User: The target is Ribonuclease H: MKEKPVVGIATDGAHSAKERLTRFRAVDLSSGKELFSKAIGNWTNNIGEFLGIVEAVRYVMEHPESPRTIYSDSITAITWYRNKQTASSRRCPALQKAEIFLKVMEARIKDIEVLHWDNRLWGEIPDDFGNK
The starting nanobody, numbered sequentially rather than by an antibody scheme, is: QLQLVESGGGLVQAGGSLRLSCTASRFSVGMGWFRQGPGKEREFVASISWIEDGTYYADSVKGRFTISRDNAKNTLYLQMNSLKSEDTAVYYCAADDGYDTNPQDQLDQPDYWGKGTRVTVSS

Predicted starting complex, target first:
């Protein structure tokens, strides 16, 4: 059975229709420390999930001692990251900025791994907002 | 979070040149320069973004100043030529690291500021 990851960065994103906010955050898997937590305007869950990955990549670039593996339970967000291109029907400025960042920084981020967190095997990703 | 550090200021004779540098702790799509002269309000000088025709200059510096950037170093430059005494100011590097601001717009309300570097133009 594949062992649960204990080293890396876990990311998550969520949208709250009640608050009209999109949120994303990350935690260090080994220490449990929250690395960042951010809120932006009224967008979508997929946008939050993707921006969580991108912000974690930026965190890794800024902190050479950090783990260089990022986990997300969102297949859509991982796909957007790998393509460096999103497929959202929403015109979100943060998505445009993130796409530019990924394309410009391609050579500098190629060693950073973005991998799928399997909730069925490993339980809920540790940074989960608890809002499904 | 985003930190900006300017350098390259100093004393220069009128007609001379200086190049200012600003090193950012992270990549930002929109960056620019502002300045504040003695007894004056802070004013826009120049900004740059990633889109084509994404450079903007105050009328007072057009043709004399050139803004540029080096993405590998997260560094913004301001090449200042044909300096005049009215260019004497503290020059501030500024950036927009917001998620909801349009990346194509001129740098209007920057979120982050450097501490500034002083430029003195003597006659």
């Amino acid at each position: 059975m594949k062992e649960k990851p204990v080293v890396g960065i876990a990311t998550d994103g969520a949208h709250s229709a009640k608050e009209r906010l999109t949120r994303f955050r990350a935690v260090d898997l080994s220490s449990g420390k929250e690395l960042f937590s951010k809120a932006i305007g009224n967008w979508t869950n997929n946008i939050g999930e993707f921006l969580g990955i991108v912000e974690a990549v930026r965190y890794v670039m800024e902190h050479p001692e950090s783990p260089r593996t990022i986990y997300s339970d969102s297949i859509t967000a991982i796909t957007w990251y790998r393509n460096k291109q999103t497929a959202s029907s929403r015109r979100c400025p943060a998505l445009q900025k993130a796409e530019i960042f990924l394309k410009v920084m391609e050579a500098r981020i190629k060693d950073i791994e973005v991998l799928h967190w399997d909730n069925r095997l490993w339980g809920e990703i540790p940074d989960d907002f608890g809002n499904k | 979070q985003l930190q900006l550090v300017e350098s390259g200021g100093g004393l220069v004779q009128a007609g001379g040149s200086l190049r200012l540098s600003c090193t950012a702790s992270r990549f930002s799509v929109g960056m620019g320069w502002f300045r504040q002269g003695p007894g004056k309000e802070r004013e826009f000088v120049a900004s740059i973004s990633w889109i084509e025709d994404g450079t903007y200059y105050a009328d007072s510096v057009k043709g004399r100043f050139t803004i540029s950037r080096d993405n590998a170093k997260n560094t913004l430059y301001l090449q200042m030529n044909s300096l005049k005494s009215e260019d004497t100011a503290v020059y501030y590097c500024a950036a927009d690291d917001g998620y909801d601001t349009n990346p194509q717009d001129q740098l209007d309300q920057p979120d982050y500021w450097g501490k500034g570097t002083r430029v003195t133009v003597s006659s």

Model: All structures and binding effects discussed here are computed, not measured.

User: The first step is R26G. Binder R26 forms salt bridges with target E55 and E62 and rests against E62 and the like-charged R58. Does the variant gain or lose affinity?

Model: It is predicted to lose a great deal, so the starting design remains the reference. No reliable bound arrangement emerges. Glycine removes both salt bridges, which probably outweigh any repulsion from target R58.

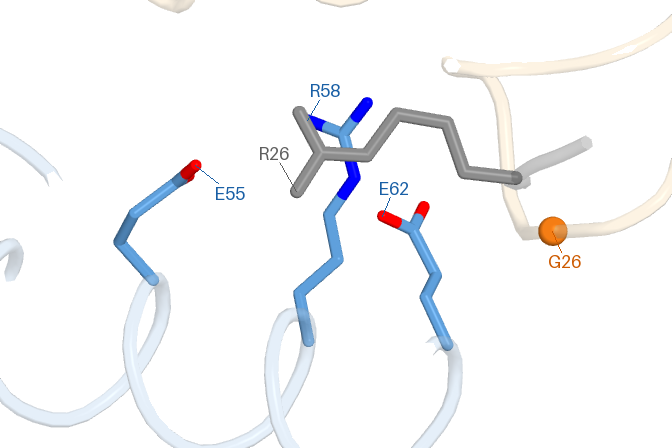
R26G, with the old side chain in gray, the new residue in orange, and target E55, R58 and E62 in blue. Throughout, dashed lines are the polar contacts of just the one model drawn; a bond that most other predictions lack is treated as absent in the text.

User: Binder F27 lies against target I100, F101, V104 and M105, with a backbone hydrogen bond to R58. Were the binder to carry F27L, how would it fare?

Model: Likely far worse than the reference. The variant cannot be placed on the target with confidence. Leucine is still hydrophobic, but this patch may need the broad face of a ring.

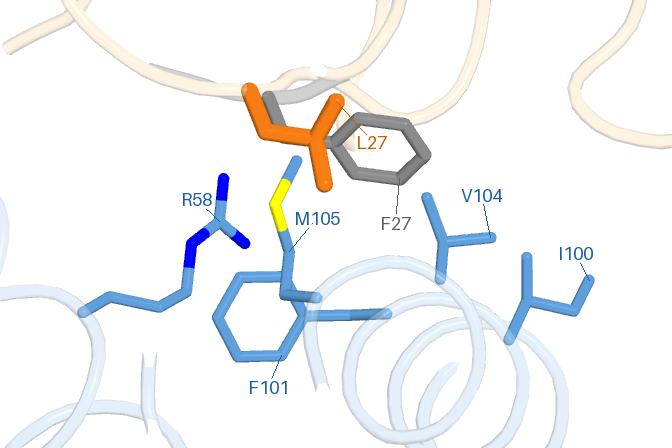
F27L laid onto the earlier design's pose, with target R58, I100, F101, V104 and M105.

User: Binder D100 hydrogen-bonds to target W43 and the backbone of G41. Should D100N go into the affinity-maturation round?

Model: Not on this reference; it is predicted to undermine binding severely. The pose becomes too uncertain to read contacts from. An amide may suit those hydrogen bonds less well than a carboxylate does in this loop arrangement.

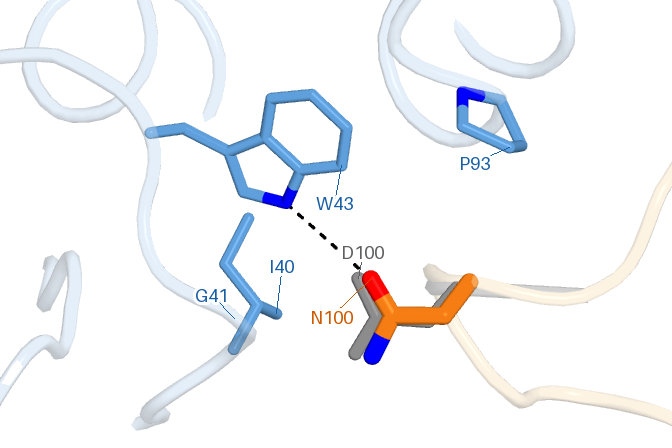
D100N with target I40, G41, W43 and P93.

User: Binder W50 touches target I100 and V104. Tell me whether W50L gains or loses affinity.

Model: It gains predicted affinity and becomes the reference. L50 keeps only the contact with target I100. Binder I51 now reaches target K97, and binder Y99 trades target I40 for packing against L51 and E55. Binder D97 loses its salt bridge to target R58, and binder G98 its backbone hydrogen bond to target K97. The smaller side chain may let the neighboring loops settle more favorably.

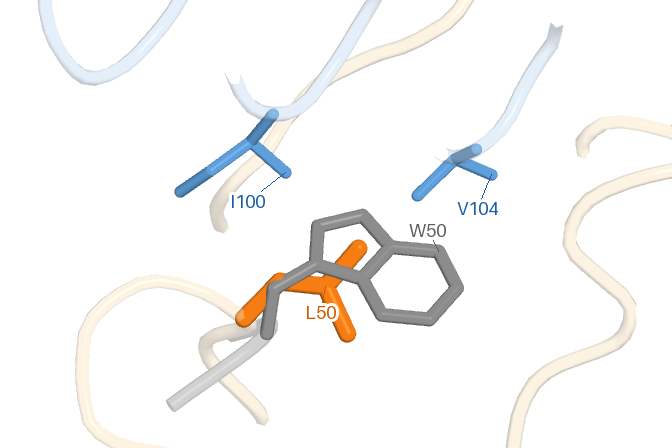
W50L with target I100 and V104.

User: Binder R26 still pairs with target E55 and E62. How would R26N fare against the new reference?

Model: Likely far worse, so R26 stays. The prediction offers no trustworthy complex. Asparagine is polar, but presumably lacks the reach and positive charge to engage the two glutamates.

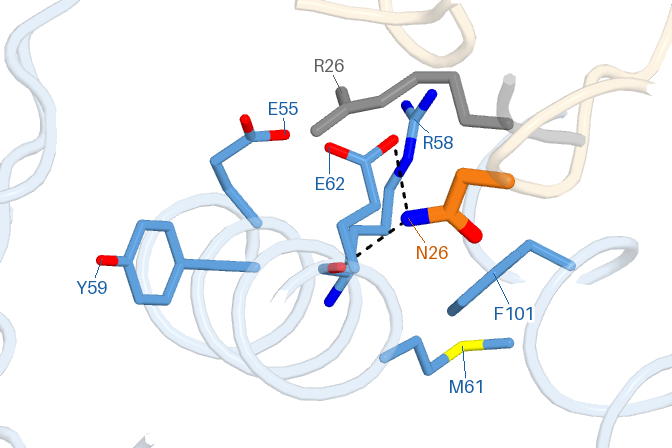
R26N with nearby target residues, including E55, R58 and E62.

User: In the current reference, binder D100 makes a backbone hydrogen bond to target K97. Is D100Q worth taking forward?

Model: No; it seems to weaken modelled binding. Q100 makes the same backbone bond, so the contacts do not explain the loss.

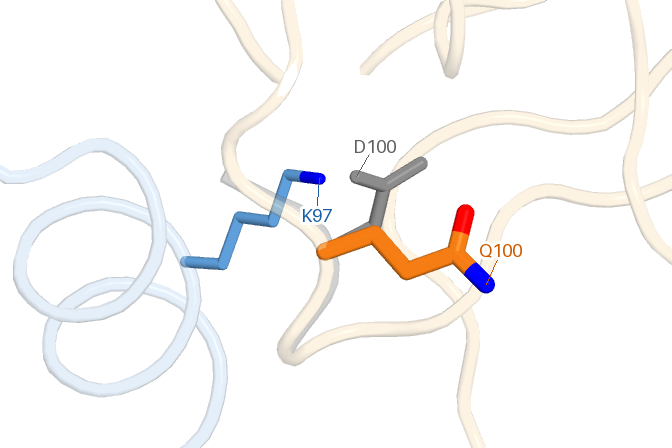
D100Q with target K97.

User: Binder I51 sits against target K97 and I100. Does I51S raise or lower affinity?

Model: It lowers predicted affinity and is set aside. S51 holds no lasting contact with the target. Binder D97, G98 and Y99 return toward their starting contacts, and binder D100 loses its bond to target K97. Some bulk at position 51 may support the arrangement that came with W50L.

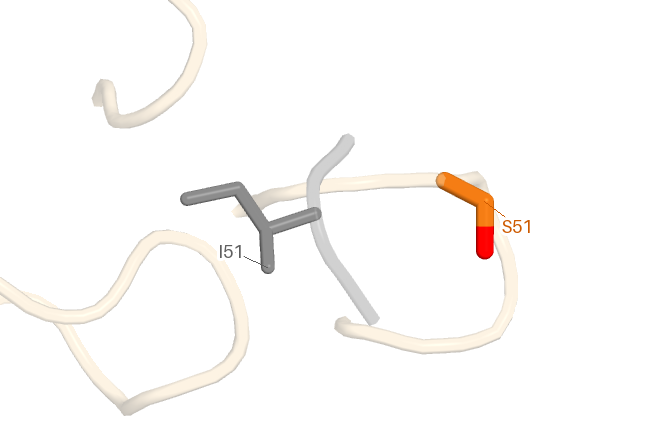
I51S, with the old binder laid onto the new pose and no target residue near enough to draw.

User: With L50 in place and binder D100 bonded through its backbone to target K97, how would D100N compare with the reference?

Model: Likely better, making W50L/D100N the reference. N100 keeps that backbone bond, so the contacts give no clear reason. The same mutation is strongly unfavorable in the starting design, where the aspartate bonds to target G41 and W43. With those bonds absent after W50L, its charge may be dispensable. A mutation's effect can reverse with its background.

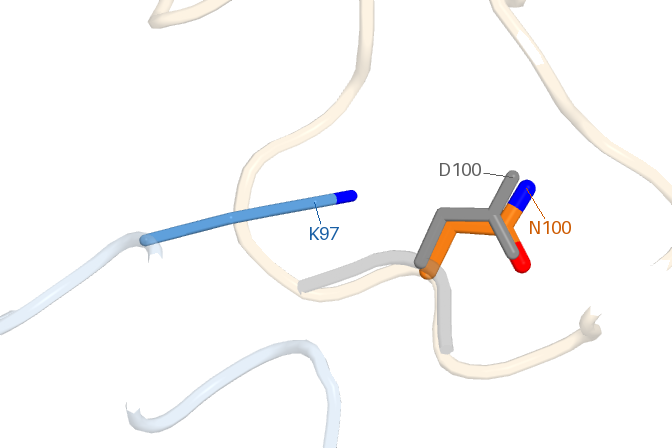
D100N with target K97.

User: Binder G98 only grazes target A94 and K97. Should G98D go into the maturation round?

Model: Yes; it is predicted to boost binding, and the reference becomes W50L/G98D/D100N. D98 forms a salt bridge with target R58 and leans on K97, while binder D97 loses a backbone hydrogen bond to that lysine. An acid plausibly suits this spot between two basic target residues.

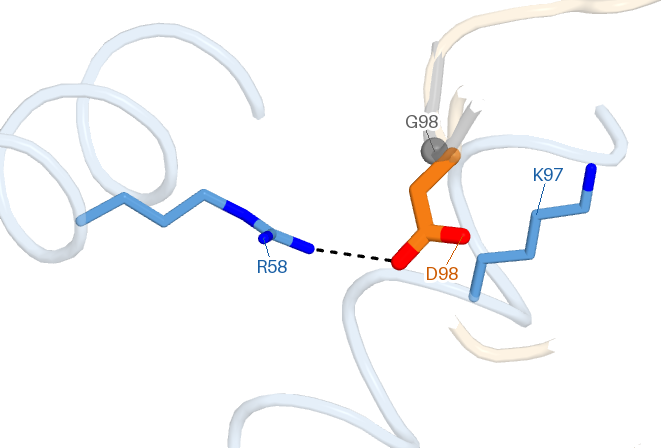
G98D with target R58 and K97.

User: Binder Y99 nestles among target F24, K38, L51 and E55 and hydrogen-bonds to E55. Tell me whether Y99S gains or loses affinity.

Model: Its computed affinity falls sharply, so the reference stands. S99 makes only a hydrogen bond to target K38. Serine keeps a hydroxyl, but is probably too short to fill the site or reach target E55.

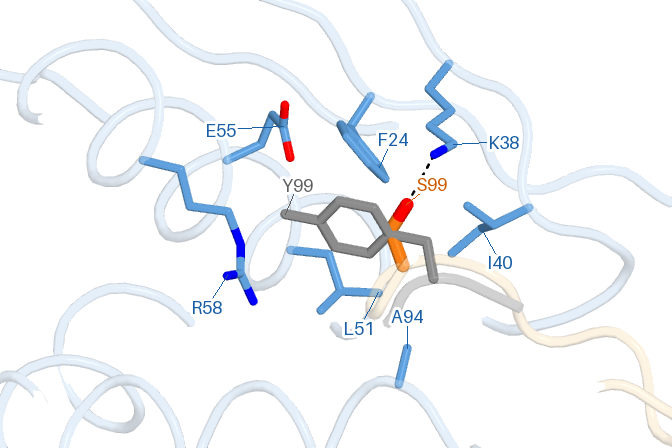
Y99S with surrounding target residues, including F24, K38, L51 and E55.

User: Were Y99H to replace that tyrosine, with its packing and its bond to target E55, how would the binder fare?

Model: Likely far worse than the reference, which keeps Y99. H99 still touches target F24, K38 and E55 and hydrogen-bonds to E55, but no longer meets target L51. A smaller, more polar ring may leave the hydrophobic part of the site unfilled.

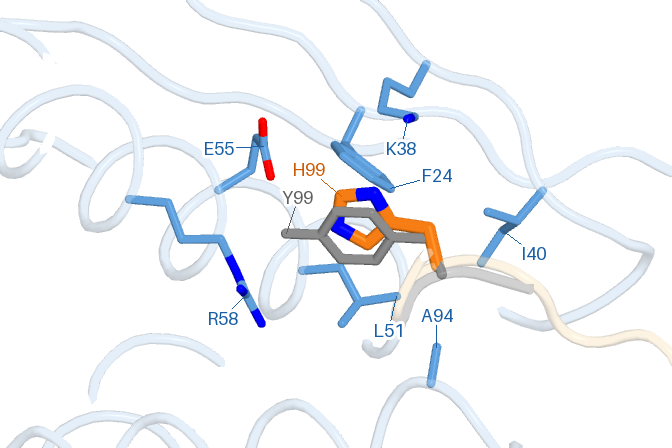
Y99H with target residues including F24, K38, L51 and E55.

User: Binder I51 now lies against target Q96 and K97. Should I51T be included?

Model: It is optional; predicted binding is about the same, and the reference keeps I51. T51 touches target Q96 and I100. Threonine is branched like isoleucine and may preserve packing that serine cannot, though the serine comparison uses an earlier reference.

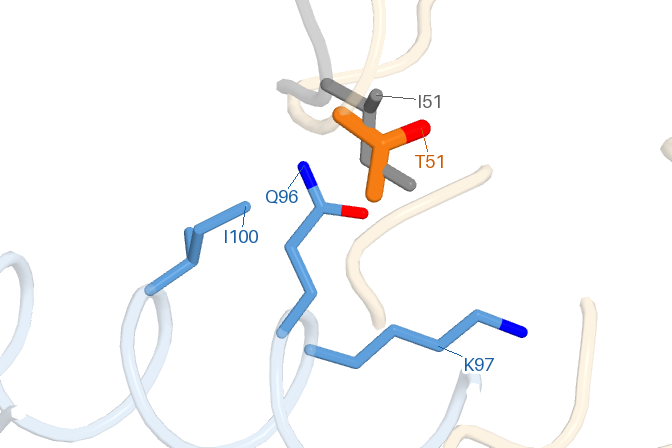
I51T with target Q96, K97 and I100.

User: Binder R26 retains its salt bridges to target E55 and E62. On this reference, does R26G gain or lose affinity?

Model: It loses predicted affinity, though less steeply than in the starting design, and R26 stays. G26 merely brushes target E62. The mutations carried forward may together help hold the binder in place without making up for the missing salt bridges.

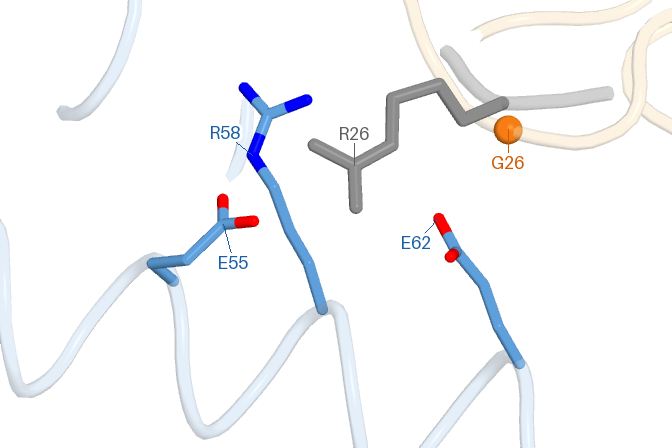
R26G with target E55, R58 and E62.

User: Binder D98 pairs with target R58 and touches K97. How would a binder carrying D98Y fare?

Model: Likely far worse, so D98 is kept. Y98 lies against target R58, K97, A98 and F101 and hydrogen-bonds to the A98 backbone, but the salt bridge is gone. Among other shifts, binder F27 loses target V104, binder T101 loses target I40, and binder R26 comes near the like-charged target K38. The bulky ring may gain its own contacts at the expense of the wider fit.

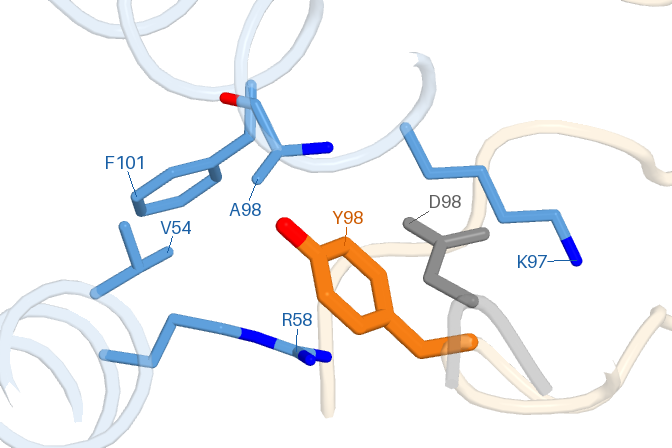
D98Y with target V54, R58, K97, A98 and F101.

User: Binder Y99 contacts target F24, K38 and L51 and hydrogen-bonds to E55. Should Y99F go into the maturation round?

Model: No; it is expected to undermine binding badly. F99 still meets target F24, K38 and E55, but loses the hydrogen bond and the L51 contact. Binder F27 also loses its backbone bond to target R58. Taken with serine and histidine, this suggests the site needs both tyrosine's ring and the hydroxyl at its tip.

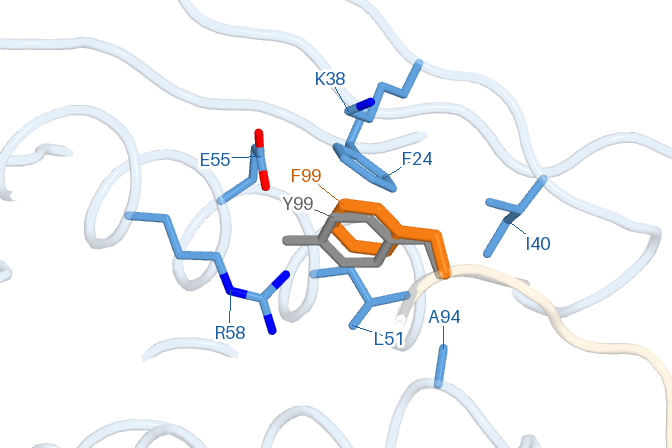
Y99F with neighboring target residues, including F24, K38, L51 and E55.

User: Binder D97 has only a glancing contact with target K97. Tell me whether D97A gains or loses affinity.

Model: It is predicted to lose heavily, leaving the reference unchanged. A97 makes a backbone hydrogen bond to target K97, but binder D98 loses its packing on that lysine, and binder T101 loses target I40 and W43. The aspartate may help shape the loop, although the contacts alone cannot establish that.

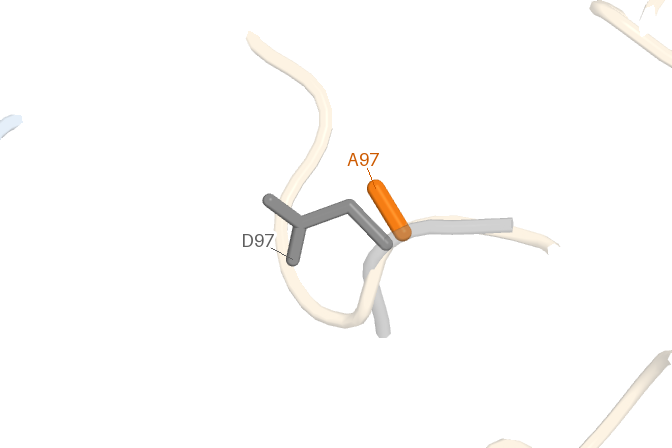
D97A, with no target residue near enough to draw.

User: Which design comes out best overall?

Model: W50L/G98D/D100N, which is predicted to bind far better than the starting design and has a confidently modelled interface. Its sequence is: QLQLVESGGGLVQAGGSLRLSCTASRFSVGMGWFRQGPGKEREFVASISLIEDGTYYADSVKGRFTISRDNAKNTLYLQMNSLKSEDTAVYYCAADDDYNTNPQDQLDQPDYWGKGTRVTVSS

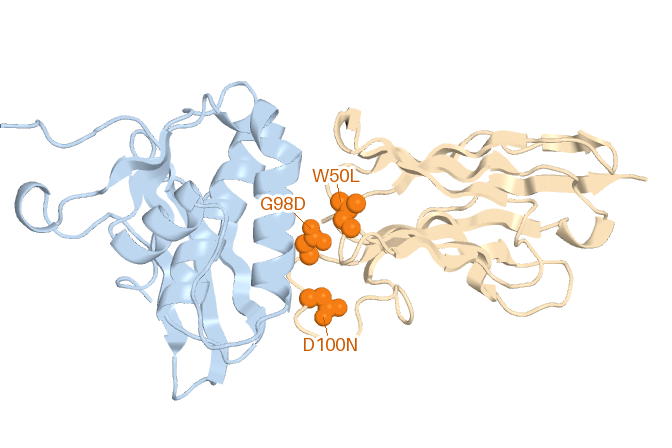
The whole final complex, with the target in pale blue, the binder in pale orange, and the W50L/G98D/D100N side chains as orange spheres.

User: What does this target want from a binder?

Model: The predictions favor two aromatic anchors supported by matched charges. Binder F27 covers the hydrophobic helical patch of target F101, V104 and M105, while binder Y99 fits among target F24, K38 and L51 and hydrogen-bonds to E55. A long, positive arginine at binder position 26 pairs with target E55 and E62, and a short acid at binder position 98 pairs with R58 on the same target helix.

Around these, they favor leucine over tryptophan at binder position 50, against target I100, and a branched isoleucine or threonine at binder position 51, near target Q96. Aspartate is preferred to alanine at binder position 97 despite little direct contact. Asparagine is favored at binder position 100, but only once L50 is present. Binder V29, N71 and T101 also touch the target, though no step tests them.

The predictions argue against shrinking either aromatic anchor, removing the Y99 hydroxyl, or replacing R26 with a short neutral residue. They also disfavor serine at binder position 51, glutamine at 100, and a bulky ring at 98, even though that ring touches more of the target.